# Designing a minibinder against a DUF4145 protein

The target was a DUF4145 domain-containing protein from Acetobacterium, possibly a single domain of it. Its site combined a helical surface with loops, including a stretch near the C-terminus.

Target sequence: MKSNYEFLGDHFPALAMMGSLAEDYLYTDGNSCIIKLGLFGETIVNFMMELDNVEPPLMENTHANRIKVLKKEGLIAPGIDDIFYALRKARSKAVHQGYDSYDDAVILLEMAYNLGVWFMQVYGDYAYESVFPPPS

Starting minibinder: MAKKTDKTAKVLVRFIRKIKYPDGSIEEEIQDYILTVKNLYEDENGLIIPESEKRKIVREMKAIAGFTPNMRLEIEQIN

Predicted complex (target, then binder):
């Protein structure tokens, strides 16, 4: 079965793999799907720090603090910030409370796809054109 | 060997979005912007826009036009 995240493979194979694994979990284990999508978002933040040569946070080097540094540097657009926040909060809930919601996993998969397209266009190939119509 | 320069470049940024109508037809919406770019390098072949500056252009255009995944950009230096 073809992954909606395959487009990332040429530039960011780790992200393509994470997206594909999250899709594989969707119908059988919404908890694992959500956790994998959180890792997808965290990996994008780490790539942004590396590629833009951004200094790590002066305080604890947590995912939340890395996002704050990127925002302070003007590297995260407001709509993209909402996606990072949603993925981080959902992952925390999945890890600590065993949260498992198919409906939320579907929404988060779409949000992560949109984040992946943004990341590809900014950090990979700015001429990349996403599939039309958008995958479902 | 490329060296930092105080020279600037003008770039044409073309923001392209596809719109699919219910009858199956597709239309491209095109918005053009001319930007002045600084923090460049220069070698014997001319001005070089580093990847970090290209990323700033892409981020700015997506912020202005509103992000959708069915958009793409074309960037062309015009001086």
């Amino acid at each position: 079965m073809k992954s909606n995240y395959e487009f990332l493979g040429d530039h960011f194979p780790a992200l393509a793999m994470m997206g594909s694994l999250a899709e594989d979990y969707l119908y059988t284990d919404g908890n694992s799907c959500i956790i994998k999508l959180g890792l997808f978002g965290e990996t994008i933040v780490n790539f942004m720090m590396e590629l833009d040569n951004v200094e790590p946070p002066l305080m604890e080097n947590t995912h939340a603090n890395r996002i704050k540094v990127l925002k302070k540097e003007g590297l995260i657009a407001p709509g993209i910030d909402d996606i990072f926040y949603a993925l981080r909060k959902a992952r925390s809930k999945a890890v600590h409370q065993g949260y498992d919601s198919y409906d939320d996993a579907v929404i988060l998969l779409e949000m992560a796809y949109n984040l992946g397209v943004w990341f590809m266009q900014v950090y990979g190939d700015y001429a990349y054109e996403s599939v039309f119509p958008p995958p479902s | 060997m490329a060296k930092k320069t105080d020279k600037t470049a003008k770039v044409l940024v073309r923001f392209i979005r596809k719109i699919k109508y219910p009858d199956g037809s597709i239309e491209e919406e095109i918005q053009d912007y001319i930007l002045t770019v600084k923090n460049l390098y220069e070698d014997e072949n001319g001005l070089i826009i580093p990847e970090s500056e290209k990323r700033k252009i892409v981020r700015e255009m997506k912020a202005i036009a509103g992000f959708t995944p069915n958009m793409r950009l074309e960037i062309e230096q015009i001086n």

Every structure here was modeled, and every binding outcome is a prediction drawn from a modeled interface, with nothing measured. Each variant was compared with the parent sequence, meaning the best design up to that point.

## The helix, the loop and the third strand

The variant p.Lys62Ala/p.Phe67Asn/p.Arg72Gln was expected to reduce affinity. In the parent sequence, helix residue Lys62 hydrogen-bonded to target Gln121, loop residue Phe67 lay against target Asn114, Val117 and Trp118, and strand residue Arg72 formed a salt bridge with target Glu129. The variant could not be placed reliably, and no single mutation could be blamed.

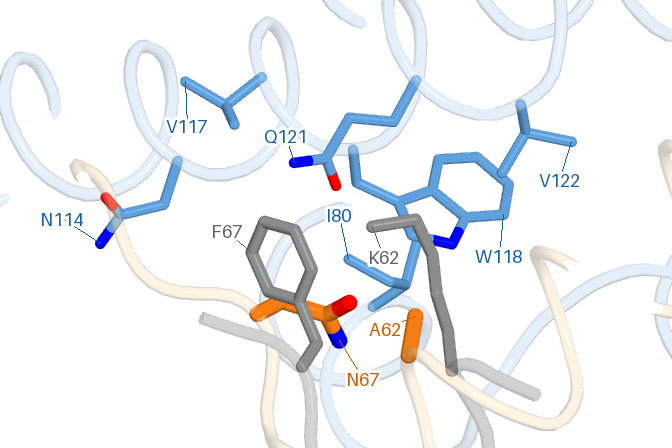
The p.Lys62Ala and p.Phe67Asn mutations near target Val117, Trp118 and Gln121, with old side chains gray, new ones orange and target residues blue. Only one of the repeated predictions is pictured each time, with dashes for its possible hydrogen bonds; the description keeps to bonds found in a majority of the models.

On the third strand, p.Leu73Arg was also predicted to lower affinity. Leucine had only grazed target Tyr126 and Ala127, and the arginine variant had no dependable placement. A long, charged side chain may have suited this spot poorly.

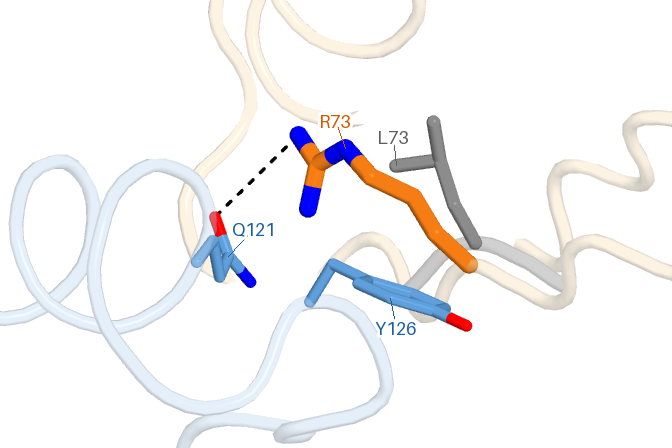
The p.Leu73Arg mutation beside target Gln121 and Tyr126.

For p.Lys54Asp/p.Arg59Trp/p.Ile75Val, reduced affinity was expected. Binder Lys54 had brushed target Tyr126, and binder Ile75 had rested against it. Helix residue Arg59 had formed a salt bridge with target Asp52 and a hydrogen bond with target Tyr123. Tryptophan cannot replace that charge pairing, but with combined mutations and an uncertain model, the cause remained open.

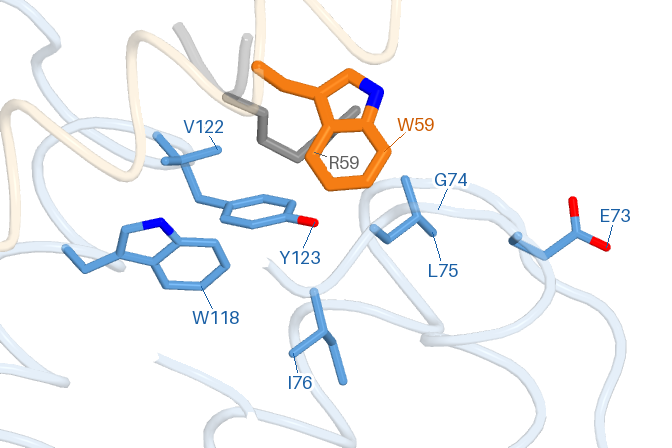
The p.Arg59Trp mutation, overlaid on the earlier pose, near target Leu75, Val122 and Tyr123.

The loop mutation p.Pro69Val was expected to enhance affinity and entered the parent sequence. Proline had touched target Asn114 and Val117 and made a backbone hydrogen bond to target Ser130, whereas valine kept no consistent contact in this model. Binder Phe67 shifted from target Val117 toward Gly79 and Ile83. Removing proline's constraint may have let the loop settle differently.

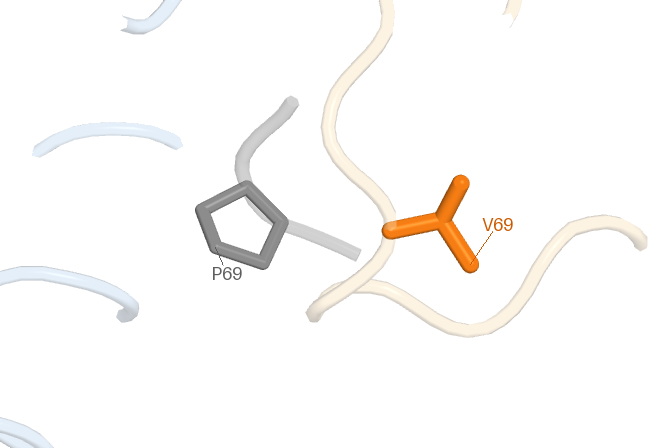
The p.Pro69Val mutation, with the old binder overlaid on the new pose and no target residue close enough to draw.

With p.Lys62His, predicted affinity rose, and the mutation was kept. Histidine preserved the helix's hydrogen bond to target Gln121 but gave up lysine's contact with target Trp118. Binder Phe67 returned to target Val117, leaving Gly79, Ile83 and Asn114. These exchanges did not clearly explain the gain.

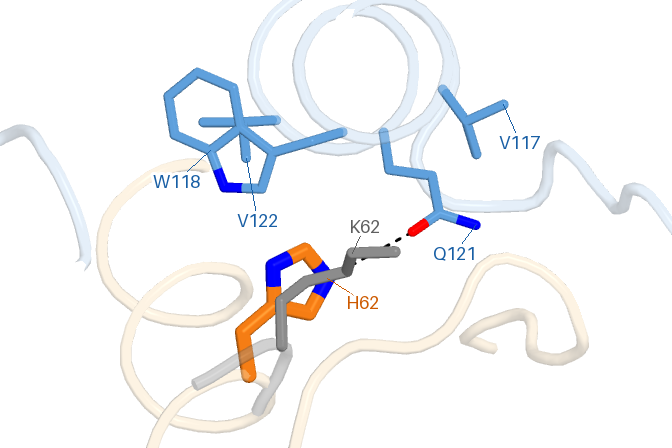
The p.Lys62His mutation near target Trp118 and Gln121.

## The strand edges and the adjoining loop

A reduction in affinity was expected from p.Arg72Gly. Glycine removed the salt bridge to target Glu129, and the backbone hydrogen bond between binder Leu73 and target Tyr126 vanished too. Because glycine is flexible, it may have loosened the strand as well as removing the charge.

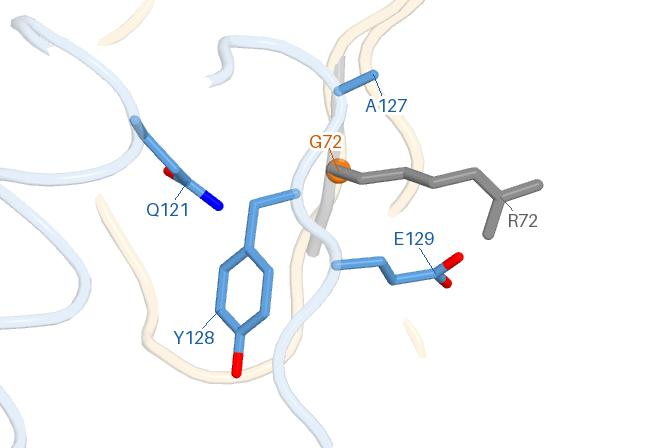
The p.Arg72Gly mutation opposite target Ala127, Tyr128 and Glu129.

In the loop, p.Phe67Gln was expected to reduce affinity. The phenyl ring had covered target Val117 and Trp118, while glutamine found no lasting partner. Binder Thr68 reached target Trp118 and binder Asn70 bonded to target Ser130, but these apparently could not replace the ring's hydrophobic contact.

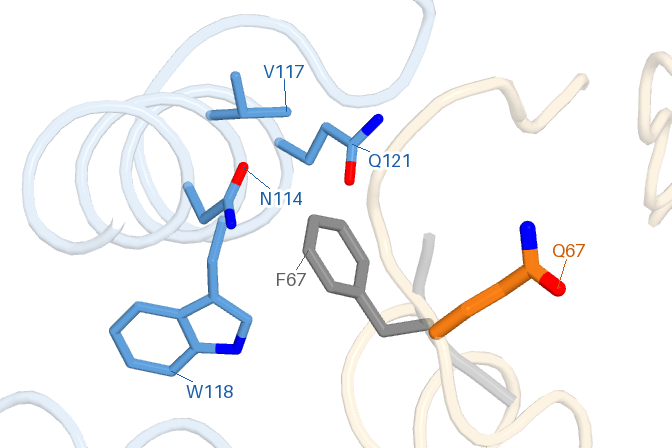
The p.Phe67Gln mutation near target Val117 and Trp118.

Predicted affinity fell with p.Leu73Ala. Both residues made the same backbone hydrogen bond to target Tyr126, so the contacts did not explain the difference. Leucine's bulk may have supported the binder's own strand.

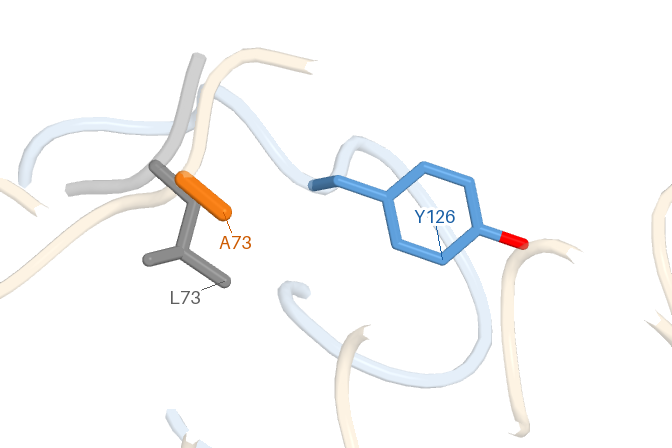
The p.Leu73Ala mutation beside target Tyr126.

On the first strand, p.Lys18Thr was expected to weaken binding. Threonine hydrogen-bonded to target Glu129 and touched target Val131, but lysine's salt bridge to Glu129 was gone. Although binder Arg72 and Leu73 gained contacts, the result suggested that this acidic residue favored a positive partner.

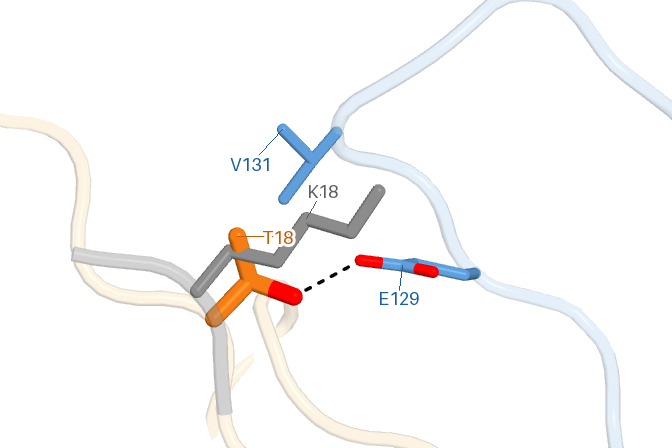
The p.Lys18Thr mutation near target Glu129 and Val131.

The combination p.Ile26Phe/p.Arg55Leu/p.Val69Pro was expected to reduce affinity sharply. In the parent sequence, Ile26 touched target Phe132, and Val69 by now lay against target Asn114 and Val117. Helix residue Arg55 paired with target Asp52 and hydrogen-bonded to the backbone of target Leu51, which leucine's side chain cannot do. No trustworthy complex emerged, and the individual effects could not be separated.

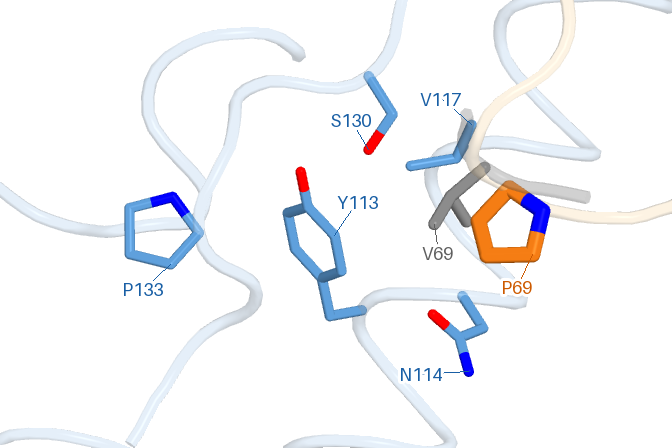
The p.Val69Pro mutation near target Asn114, Val117 and Ser130.

## The loop and the target's helical face

Enhanced affinity was expected for p.Glu28Lys/p.Lys54Val/p.Phe67Trp, which became the parent sequence. On the second strand, Lys28 made no regular contact but removed a negative charge near target Glu129. On the helix, Val54 met target Tyr126, which lysine had not consistently reached. Binder Trp67 retained contact with target Val117 and Trp118, extended to Ile80 and Asn114, and hydrogen-bonded to Gln121, as an indole can and a phenyl ring cannot. Any of these mutations could have contributed.

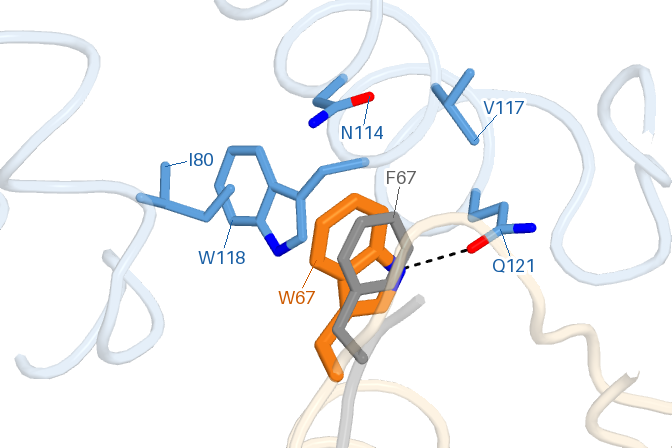
The p.Phe67Trp mutation among target Ile80, Asn114, Val117, Trp118 and Gln121.

Next door, p.Thr68Asn brought a large expected reduction in affinity. Neither residue held a contact with the target. However, binder Trp67 moved from target Ile80, Asn114 and Val117 toward Ala77, while binder His62 engaged target Trp118 and Gln121. Threonine may have shaped the loop so that tryptophan sat well.

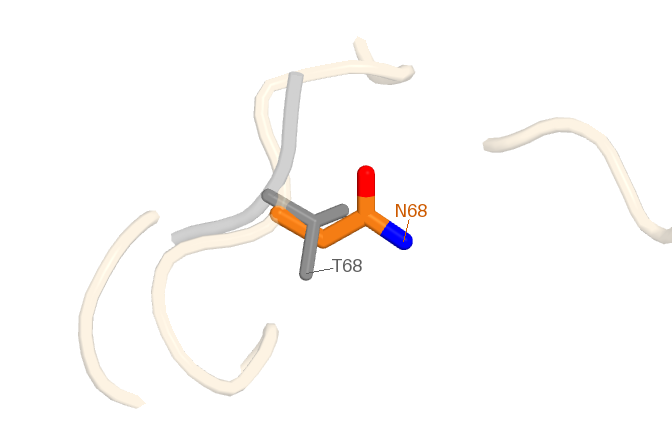
The p.Thr68Asn mutation, with no target residue close enough to draw.

## Along the third strand

The mutation p.Leu73Glu was expected to reduce affinity greatly. The backbone hydrogen bond to target Tyr126 disappeared, leaving only glancing contacts. Together with the arginine and alanine variants, this suggested that the position needed a sizable nonpolar side chain.

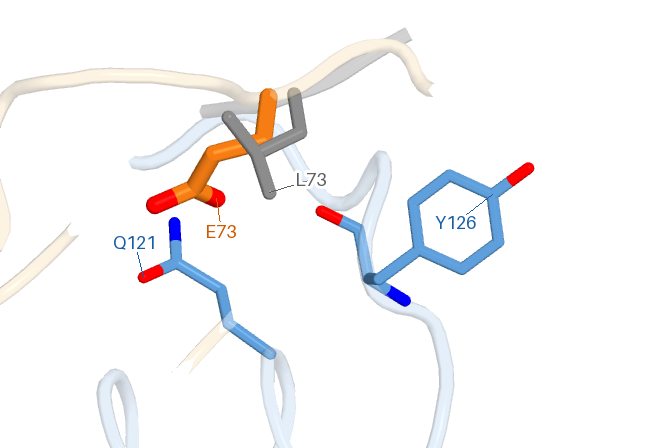
The p.Leu73Glu mutation beside target Gln121 and Tyr126.

A steep drop in affinity was predicted for p.Met71Ile. The backbone hydrogen bond to target Gln121 survived, so the contacts offered no explanation. Branched isoleucine may have fitted less easily than flexible methionine.

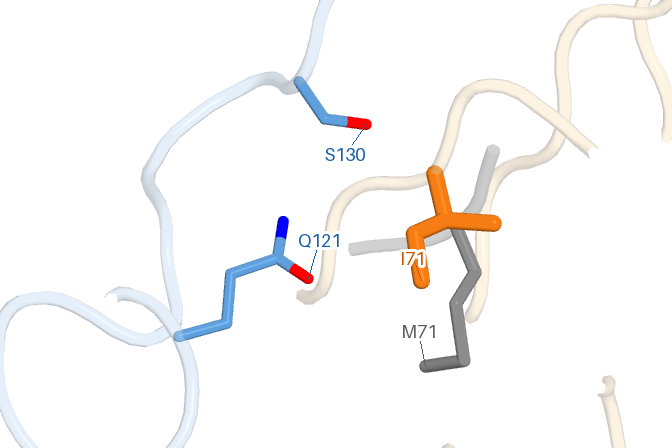
The p.Met71Ile mutation near target Gln121 and Ser130.

With p.Arg72Ile, expected affinity fell markedly. Arginine had stretched along target Ala127, Tyr128 and Glu129, forming a salt bridge with the last, and the variant's position was uncertain. Like glycine, isoleucine lacked both the reach and the charge, either of which may have mattered.

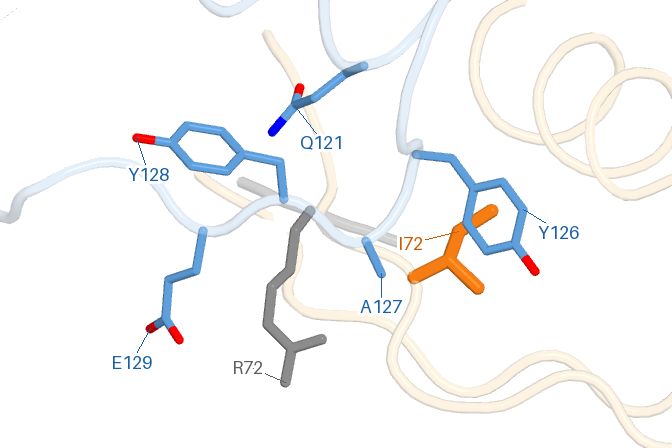
The p.Arg72Ile mutation, overlaid on the earlier pose, opposite target Ala127, Tyr128 and Glu129.

Much weaker binding was expected of p.Glu74Trp. Glutamate had only skimmed target Tyr126, and the variant yielded no reliable arrangement. So slight a contact could not explain the result, though the bulky ring may have disturbed the strand.

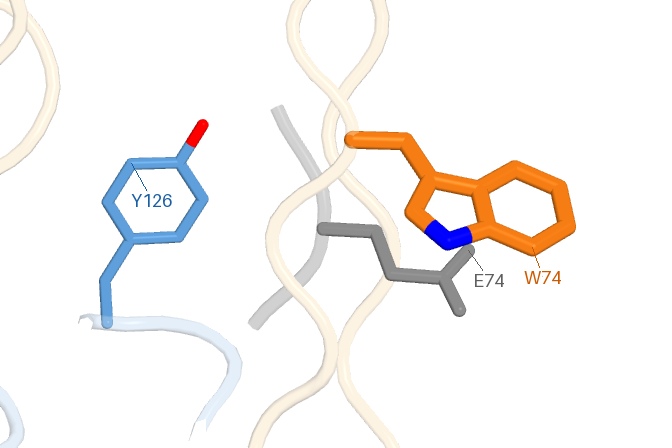
The p.Glu74Trp mutation, overlaid on the earlier pose, near target Tyr126.

## The first strand and the loop

The mutation p.Lys20Tyr was expected to enhance affinity and was carried forward. Lysine had touched target Phe132, whereas tyrosine covered both Phe132 and Pro133, plausibly because aromatic rings sit well against phenylalanine and proline. Binder Lys18 gained contact with target Glu129, while binder Arg72 lost its salt bridge there, suggesting that this particular bridge was dispensable.

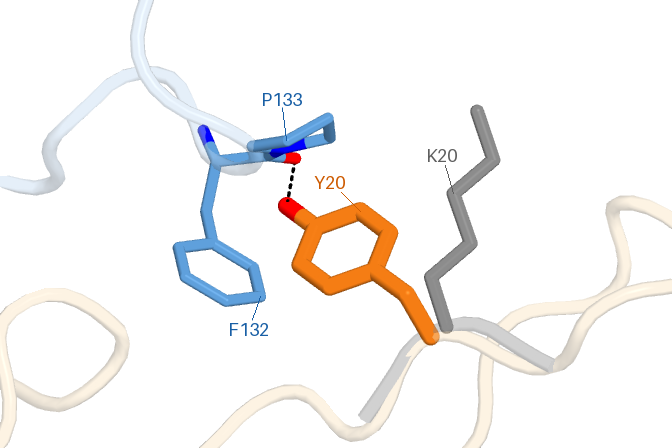
The p.Lys20Tyr mutation beside target Phe132 and Pro133.

For p.Trp67Gln, the expectation was a severe reduction in affinity. Glutamine kept none of tryptophan's contacts, and binder Val69 also left target Asn114, Val117 and Ser130. Polar bonds gained by binder His62, Asn70 and Arg72 evidently did not compensate. As with the earlier glutamine, the loop seemed to need an aromatic anchor.

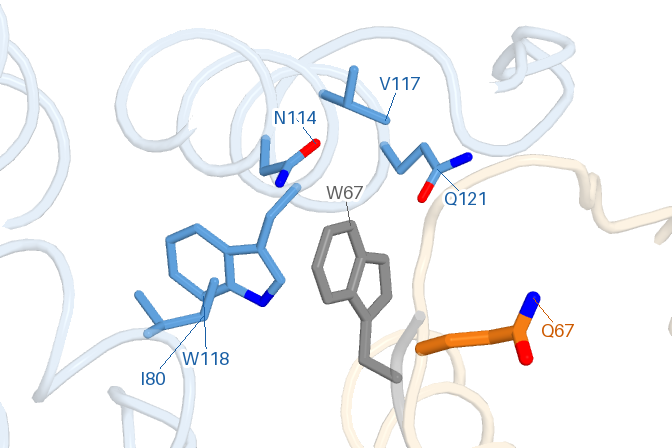
The p.Trp67Gln mutation near target Ile80, Val117, Trp118 and Gln121.

## The whole interface

The best design carried p.Lys20Tyr/p.Glu28Lys/p.Lys54Val/p.Lys62His/p.Phe67Trp/p.Pro69Val. It was expected to bind far more strongly than the starting design, and its interface was modeled with confidence.

Final sequence: MAKKTDKTAKVLVRFIRKIYYPDGSIEKEIQDYILTVKNLYEDENGLIIPESEVRKIVREMHAIAGWTVNMRLEIEQIN

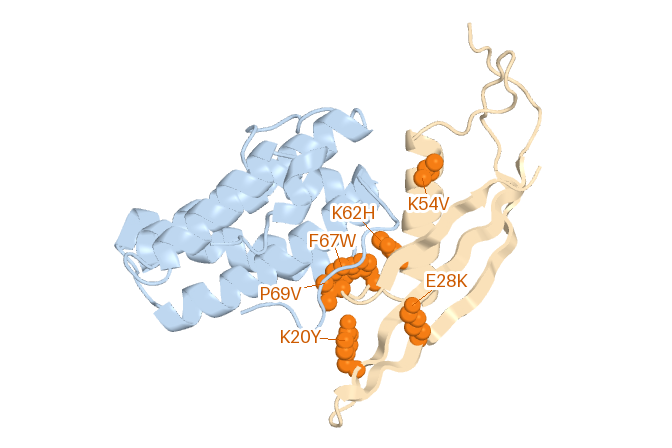
The final complex, with the target pale blue, the binder pale orange and side chains that differ from the start as orange spheres.

The predictions favored aromatic residues at binder position 67, against target Val117 and Trp118, and at position 20, against target Phe132 and Pro133. In the loop they preferred Val69 to proline and Thr68 to asparagine. His62 was favored over lysine, although it held no contact in the final model.

Near target Glu129, they favored the long, positive side chains of binder Lys18 and Arg72. Binder Arg55 and Arg59 paired with target Asp52, and binder Val54, Val58 and Ile75 supplied nonpolar contact with target Tyr126, though none of these was tested alone. Binder Met71 and Leu73 bonded through their backbones, yet their side chains also mattered.

The predictions argued against glutamine at binder position 67, branching at 71, shorter uncharged residues at 18 or 72, small or charged residues at 73, and tryptophan at 74.